Interface review of an antibody Fv against an IMPACT family protein

Target, an IMPACT family protein from Peptoniphilus (possibly a single domain of it): MYNSILKNGKAEIEIKKSIFIGRAFFVKSEDEALEILKNIKELERSATHNCHAYIIGEDGLTQRYSDDGEPSGTAGIPMLEVLKKEEMKNVLVIVTRYF

Starting Fv: VH: EVQLVESGGGLVQPGGSLRLSCAASGFDFDFPLSNWVRQAPGKGLEWVANILKSGTLSYYVDSVRGRFTISRDNAKNSLYLQMNSLRAEDTAVYYCARTRRPKKGPPSLSFDYWGQGTLVTVSS VL: DIQMTQSPSTLSASVGDRVTITCRASQSIFRYLAWYQQKPRKAPKLLIYKASNLQSGVPSRFSGSGSGTEFTLTISSLQPDDFATYYCQQTLSFPYTFGGGTKVEIK

This is the structural model for those sequences.
């Protein structure tokens, strides 16, 4: 019926002078996603941006994203589009950028 | 200078409970990640649990999940481990270990600061 | 869980020797690898973070290298203070597993 992740994931890459840290979490509710996001934003509070996207529910009707100070539509929308293309549900992704 | 001091270890029977404490002293400091690590006599290090600074996101090694609870009190610069349903295999020196925030870039998530450890012995 | 395999488990060496300890991860951990030194009845001490960065106050004879799944700790010229047990640890994902340790003993 839909795809999701078996375990939380984390990756890091450096492009030019920026460090990007990607995280993915299995989440059952928007409250859980927002709580995780709060904790990650505190952990990475020195970052320039902590962008996110999530899709929750078997029907996928709860969808949210944020660019977190990146120019509008430059981070959160692409992240949400990846989740939609992969038919992912109950997933929160966070991309942290250190400039 | 940062100093971490554990307390609350001791001898306890199987099925018993203990509460470990770790107090940080020195200058006001930022520990984005705080951990408990244990070492059974003559054995290696085992990561047990951690908690992020906000206090709501915590993780445990499978062998203690459901029996141990980590918590922190940021106002007191203190870390706690509530240990219930103790078993002989929980016998170890328990260290608190913490990550400091660097001046620049992401936290390394390695453990910069360690306490001296407190011994927990679970024996009939 | 990410398994960390450390070798050798025990190493006999003399003062002045070059010592190399290896650590292998069961999957890529990028550079999320730390090295610790522990002496008997003492707490571990951080030596290397993010695979190759020397912690402040650690002598320059210590160095770390590697990325992905293979990592090494090198002591370029072993000193009397370096007889200890060494642990690697991955810090990519929970649980933050340690290697089994390498005891460096006097020959």

The site combines a target helix, which presents Glu35, Lys38, Asn39, Glu42 and Leu43 and leads into Arg45, with strands carrying Lys10, Ala11, Glu12, Ile21 and Tyr98. At the start, the heavy-chain loops cover the helix and reach Ile21 and Tyr98, while the light-chain loops meet Lys10 through Glu12.

Numbering is sequential along each chain and follows no antibody scheme. Each variant is compared with the parent, the best design up to that point. All structures and outcomes here are computed, and none has been tested experimentally.

1. Light-chain F30L/K50Q is predicted to be highly damaging. In the parent, Phe30 rests on target Ala11 and Lys50 forms a salt bridge with target Glu12. The edits remove an aromatic ring and a complementary charge, but the variant cannot be placed reliably, so neither loss can be singled out.

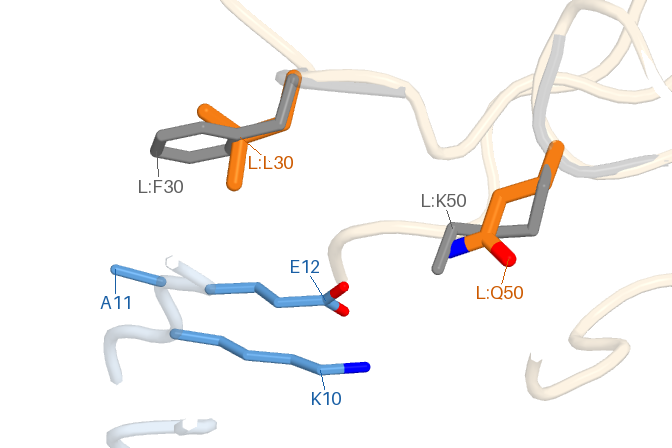
Light-chain F30L/K50Q, laid onto the parent's pose near target Lys10, Ala11 and Glu12, with old side chains gray, new ones orange and target residues blue. Throughout, dashed lines are the polar contacts of just the one model drawn; the text goes by what most predictions agree on, which may be fewer bonds.

2. Heavy-chain S54R with light-chain L92Y is predicted to be advantageous and becomes the parent. Ser54 hydrogen-bonded to target Asn39. The longer arginine lies along target Lys38, Asn39 and Glu42 and pairs with Glu35, despite the like charge of Lys38. Tyr92 keeps the leucine's packing on target Lys10 and adds backbone hydrogen bonding. Either edit could supply the gain.

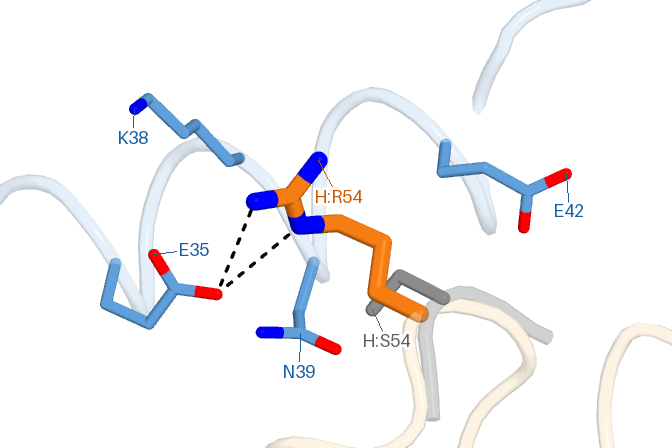
Heavy-chain S54R beside target Glu35, Lys38, Asn39 and Glu42.

3. For heavy-chain R54S/T56S, the prediction is severe damage. Ser54 lacks the arginine's reach along the helix. Ser56 keeps a hydroxyl but drops the methyl group of Thr56, which packed against target Glu35 and hydrogen-bonded to Glu35 and Asn39. No dependable pose emerges to show what replaces these contacts.

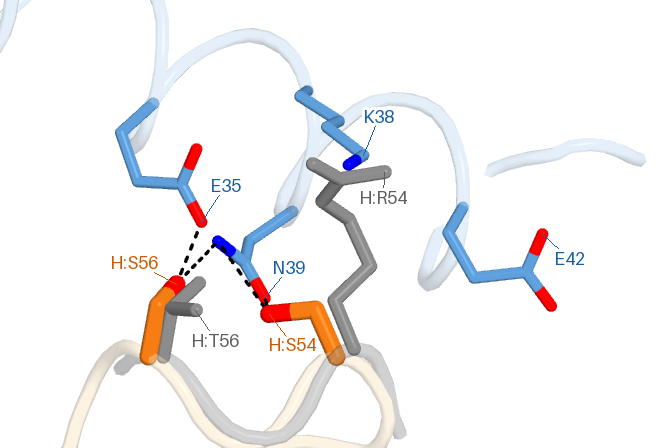
Heavy-chain R54S/T56S with target Glu35, Lys38, Asn39 and Glu42.

4. Heavy-chain R54Q/G105P is also predicted to be highly damaging, again without a trustworthy pose. Glutamine cannot reproduce the salt bridge to target Glu35. Gly105 only grazed target Tyr98, but proline restricts the backbone and might distort CDR-H3.

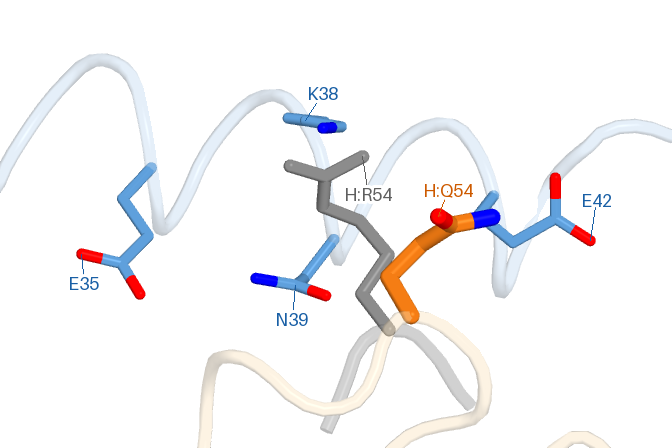
Heavy-chain R54Q near target Glu35, Lys38, Asn39 and Glu42.

5. Heavy-chain L52F/F111L is predicted to be advantageous, and both edits carry forward. Leu52 lay against target Asn39 and Leu43; phenylalanine keeps these and reaches Ile40. Fuller coverage of this largely hydrophobic patch is a plausible explanation. Position 111 makes no lasting target contact with either residue, though an indirect effect remains possible.

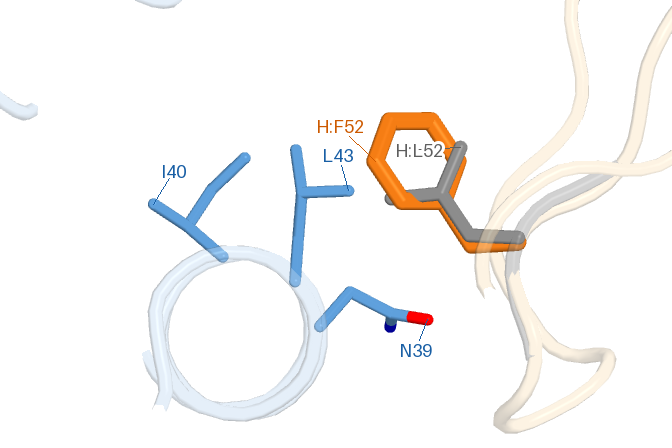
Heavy-chain L52F against target Asn39, Ile40 and Leu43.

6. Heavy damage is predicted for heavy-chain T56V/L57P. Valine matches threonine's shape and still touches target Glu35, but without a hydroxyl it loses the hydrogen bonds to Glu35 and Asn39. Pro57 stays against Asn39, as leucine did. The lost polar contacts probably matter, although proline may also strain the loop.

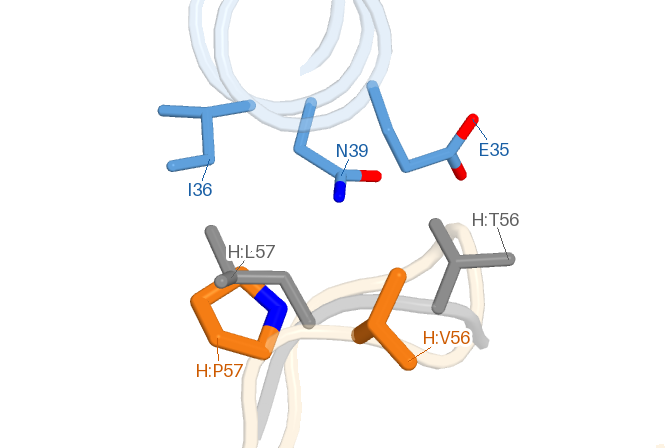
Heavy-chain T56V/L57P beside target Glu35, Ile36 and Asn39.

7. Heavy-chain R54S/R101P is predicted to be strongly damaging. Arg101 hydrogen-bonded to the backbone of target Glu42 and Leu43, formed a salt bridge with Glu42 and lay against Arg45. Proline keeps none of this. Ser54 offers only a hydrogen bond to target Asn39, and the salt bridge from heavy-chain Asp30 to target Arg45 also disappears.

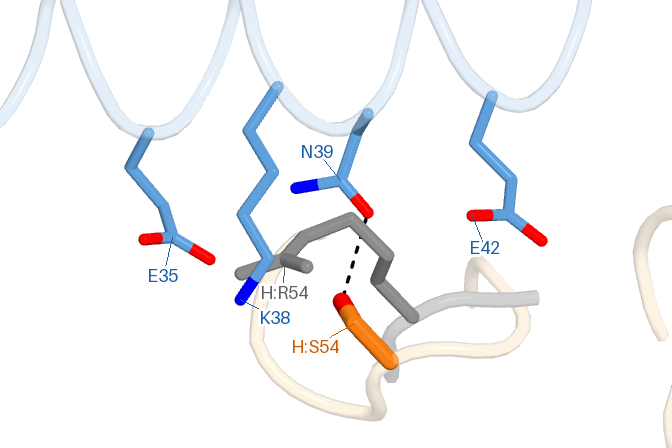
Heavy-chain R54S facing target Glu35, Lys38, Asn39 and Glu42.

8. With heavy-chain R54S/R101Y, the predicted damage is again large. Tyr101 preserves the backbone hydrogen bonds to target Glu42 and Leu43 and packs against Leu43 and Arg45, but cannot form the salt bridge. Ser54 gives up the arginine's helix packing and its pairing with target Glu35. Keeping the backbone bonds appears insufficient when both arginines go.

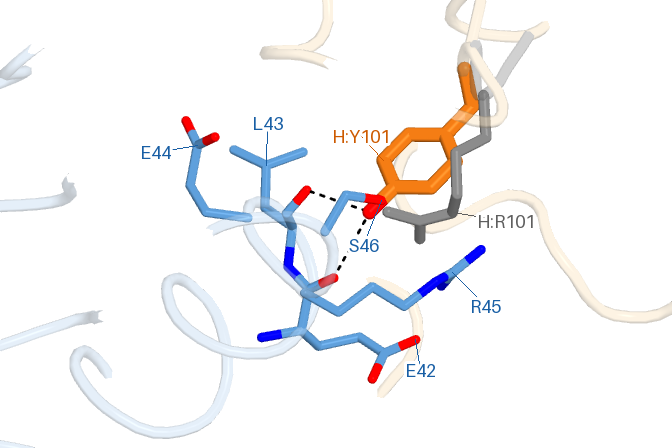
Heavy-chain R101Y with target Glu42, Leu43, Glu44, Arg45 and Ser46.

9. Heavy-chain R54Y/L109F is predicted to be damaging. Tyr54 still covers target Lys38, Asn39 and Glu42 but has no salt bridge to Glu35. Phe109 settles against target Leu43, which leucine only brushed. That added packing may not offset the lost charge pair and a lost backbone hydrogen bond from light-chain Tyr92 to target Lys10.

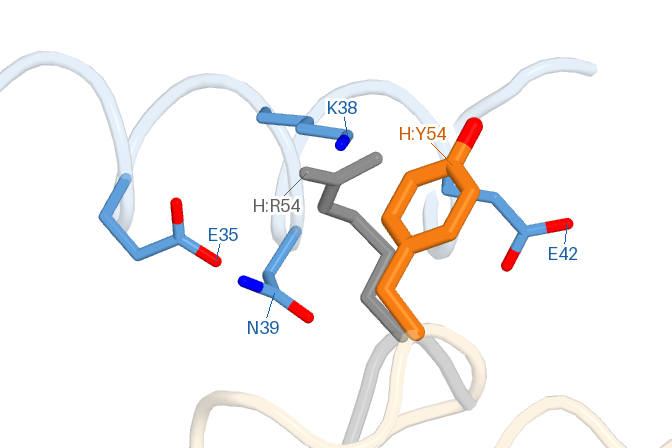
Heavy-chain R54Y along target Glu35, Lys38, Asn39 and Glu42.

10. Heavy-chain R54E with light-chain Y92L is predicted to be tolerated, with no clear change, and the parent stays. Glu54 keeps the helix packing and switches its salt bridge from target Glu35 to Lys38. Leu92 touches target Lys10 without the tyrosine's hydrogen bonds. Since the helix offers both charges here, position 54 may accept either sign, although the two edits could be offsetting each other.

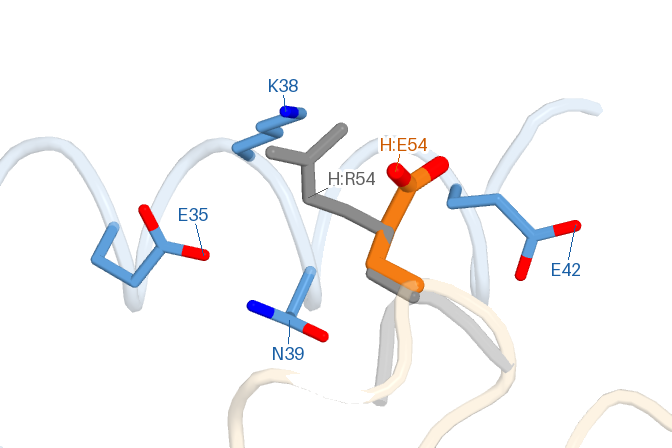
Heavy-chain R54E beside target Glu35, Lys38, Asn39 and Glu42.

11. Heavy-chain D30F/G105M comes out as damaging in the prediction. Asp30 formed a salt bridge with target Arg45, despite sitting near the like-charged Glu42, whereas phenylalanine finds no stable contact. Met105, like glycine, only skims target Tyr98. A charge pair thus seems to be surrendered for bulk that the interface hardly uses.

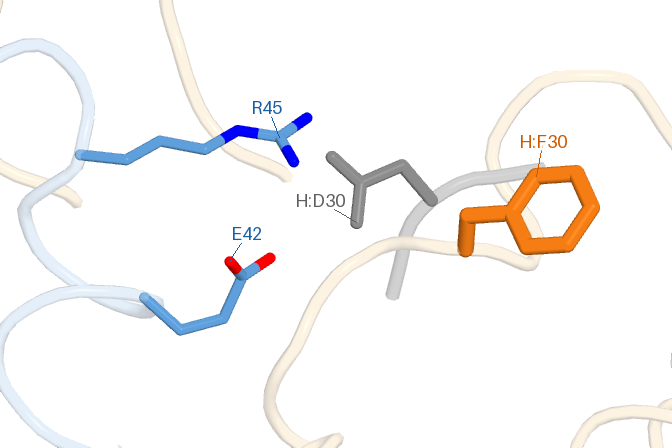
Heavy-chain D30F near target Glu42 and Arg45.

12. Heavy-chain R54S/P106W is predicted to be severely damaging. Trp106 retains the proline's contacts with target Ile21 and Tyr98 and adds Ile19, while Ser54 again trades helix packing and a salt bridge for a hydrogen bond to target Asn39. The wider hydrophobic contact does not rescue the pair, and losing proline's rigidity may carry its own cost.

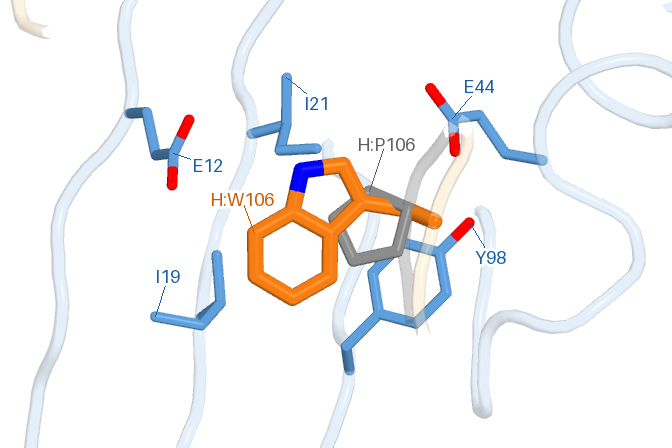
Heavy-chain P106W among target Glu12, Ile19, Ile21, Glu44 and Tyr98.

13. Damage is predicted for heavy-chain R54F/R101Q. Phe54 maintains packing on target Lys38, Asn39 and Glu42 without pairing with Glu35. Gln101 hydrogen-bonds to target Arg45 in place of the arginine's bonds to Glu42 and Leu43. Heavy-chain Lys53 picks up a salt bridge to Glu42, but this apparently does not compensate.

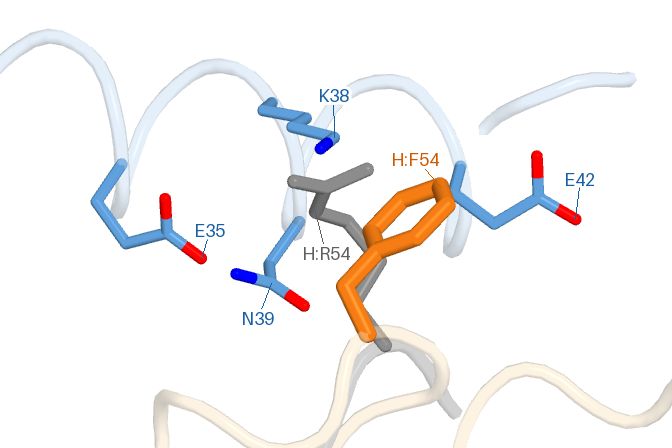
Heavy-chain R54F against target Glu35, Lys38, Asn39 and Glu42.

14. Heavy-chain Y59R/L109Y is predicted to be highly damaging. Tyr59 lightly touched target Asn8 and Phe25, and arginine holds no contact there. Tyr109 packs against target Leu43 more than leucine did, while light-chain Phe30 loses target Ala11 and Glu12. The contacts at the edited positions do not explain so large a decline.

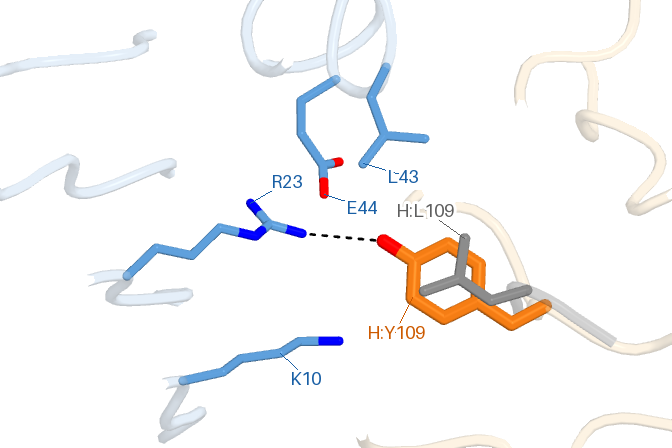
Heavy-chain L109Y near target Lys10, Arg23, Leu43 and Glu44.

15. For heavy-chain G55T/R101T, the predicted result is severe damage. Thr55 loses the glycine's faint contact with target Asn39. Thr101, apparently too short to reach target Glu42 and Leu43, only grazes Arg45, and heavy-chain Asp30 loses its salt bridge to that residue. With Arg54 retained, this points toward Arg101 mattering in its own right, though replacing glycine could also disturb CDR-H2.

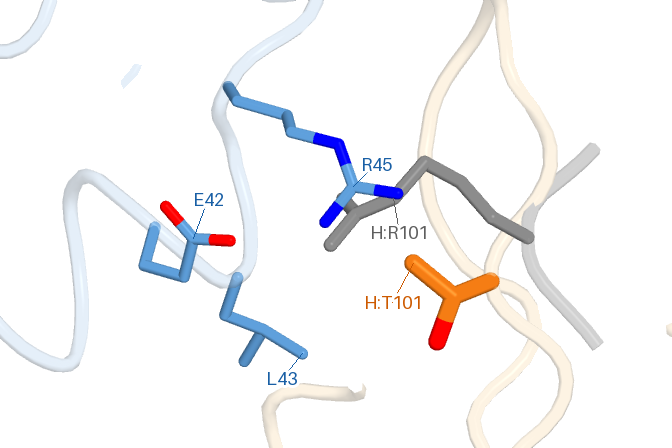
Heavy-chain R101T beside target Glu42, Leu43 and Arg45.

16. Light-chain Y92W/P95L is predicted to be advantageous and becomes the parent. Tyr92 engaged only target Lys10; the larger tryptophan spreads over Lys10, Ala11 and Glu12 and keeps its own backbone hydrogen bond to Lys10. Position 95 stays off the target, but neighboring Phe94 gains contact with target Arg23 and Ile40. Removing proline may let CDR-L3 resettle, so both edits could contribute.

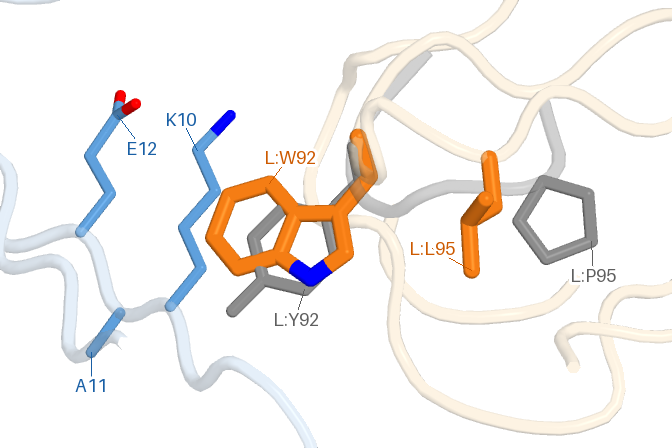
Light-chain Y92W/P95L with target Lys10, Ala11 and Glu12.

17. Heavy-chain G55A/L109F is predicted to be tolerated but neutral, and is not carried forward. Ala55 skims target Asn39 as glycine did, and Phe109 turns a marginal contact with target Leu43 into packing. The lack of gain suggests that more bulk at position 109 offers little.

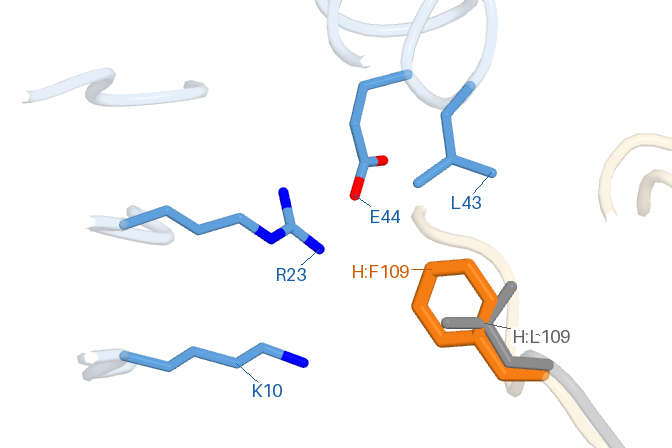
Heavy-chain L109F near target Lys10, Arg23, Leu43 and Glu44.

18. Heavy-chain F52Y/G105S is predicted to be damaging. Tyr52 keeps the phenylalanine's contact with target Leu43 but loses Asn39, and light-chain Phe94 shifts from target Ile40 and Leu43 to Asn8 and Phe25. Ser105 remains marginal at target Tyr98. The added tyrosine hydroxyl may fit poorly in this hydrophobic patch, though it is not tested alone.

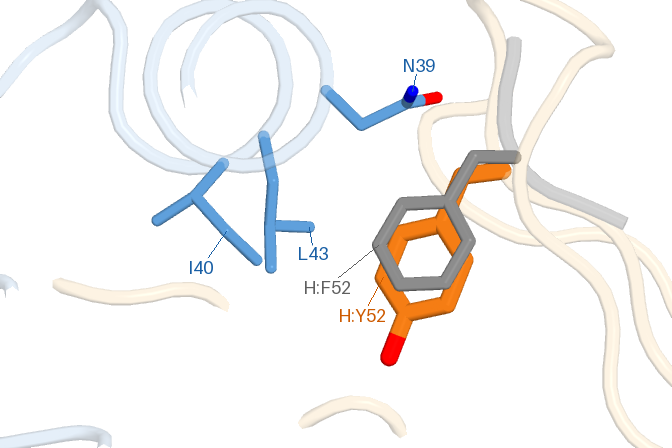
Heavy-chain F52Y beside target Asn39, Ile40 and Leu43.

The best design is variant 16, which carries heavy-chain L52F/S54R/F111L and light-chain L92W/P95L. It is predicted to be far better than the start, with a confidently modelled interface.

Final Fv: VH: EVQLVESGGGLVQPGGSLRLSCAASGFDFDFPLSNWVRQAPGKGLEWVANIFKRGTLSYYVDSVRGRFTISRDNAKNSLYLQMNSLRAEDTAVYYCARTRRPKKGPPSLSLDYWGQGTLVTVSS VL: DIQMTQSPSTLSASVGDRVTITCRASQSIFRYLAWYQQKPRKAPKLLIYKASNLQSGVPSRFSGSGSGTEFTLTISSLQPDDFATYYCQQTWSFLYTFGGGTKVEIK

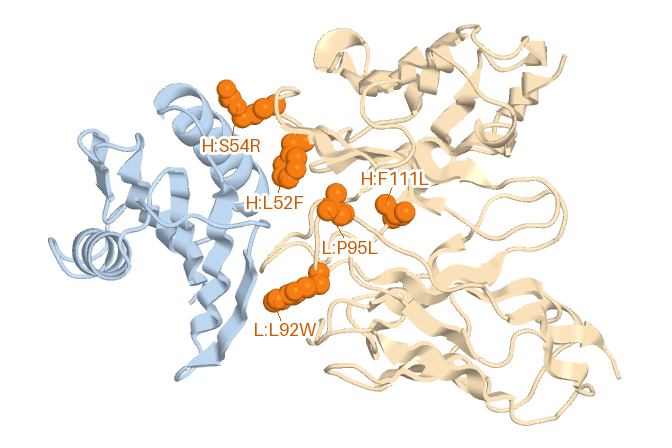
The final complex, with the target pale blue, the binder pale orange and side chains that differ from the start as orange spheres.

Along the target helix, the predictions favor charged and polar partners. Heavy-chain position 54 appears to want a long side chain that both packs and forms a salt bridge: arginine toward target Glu35, or possibly glutamate toward Lys38. Heavy-chain Thr56 supplies a hydroxyl for target Glu35 and Asn39, Arg101 engages target Glu42 and the adjoining backbone, and Asp30 pairs with target Arg45.

Elsewhere they favor broad nonpolar contact: heavy-chain Phe52 and light-chain Phe94 around target Leu43, heavy-chain Pro106 on target Ile19, Ile21 and Tyr98, and light-chain Trp92 across target Lys10 to Glu12, with light-chain Phe30 and Tyr32 alongside at Glu12.

In the heavy chain, the predictions argue against uncharged replacements for Arg54, Arg101 or Asp30, against altering Thr56, and against tyrosine at position 52. New prolines in CDR-H2 or CDR-H3 appear only in damaging variants, and extra bulk at positions 105 or 109 shows no benefit. Because every variant combines two edits, these preferences for individual positions remain inferences.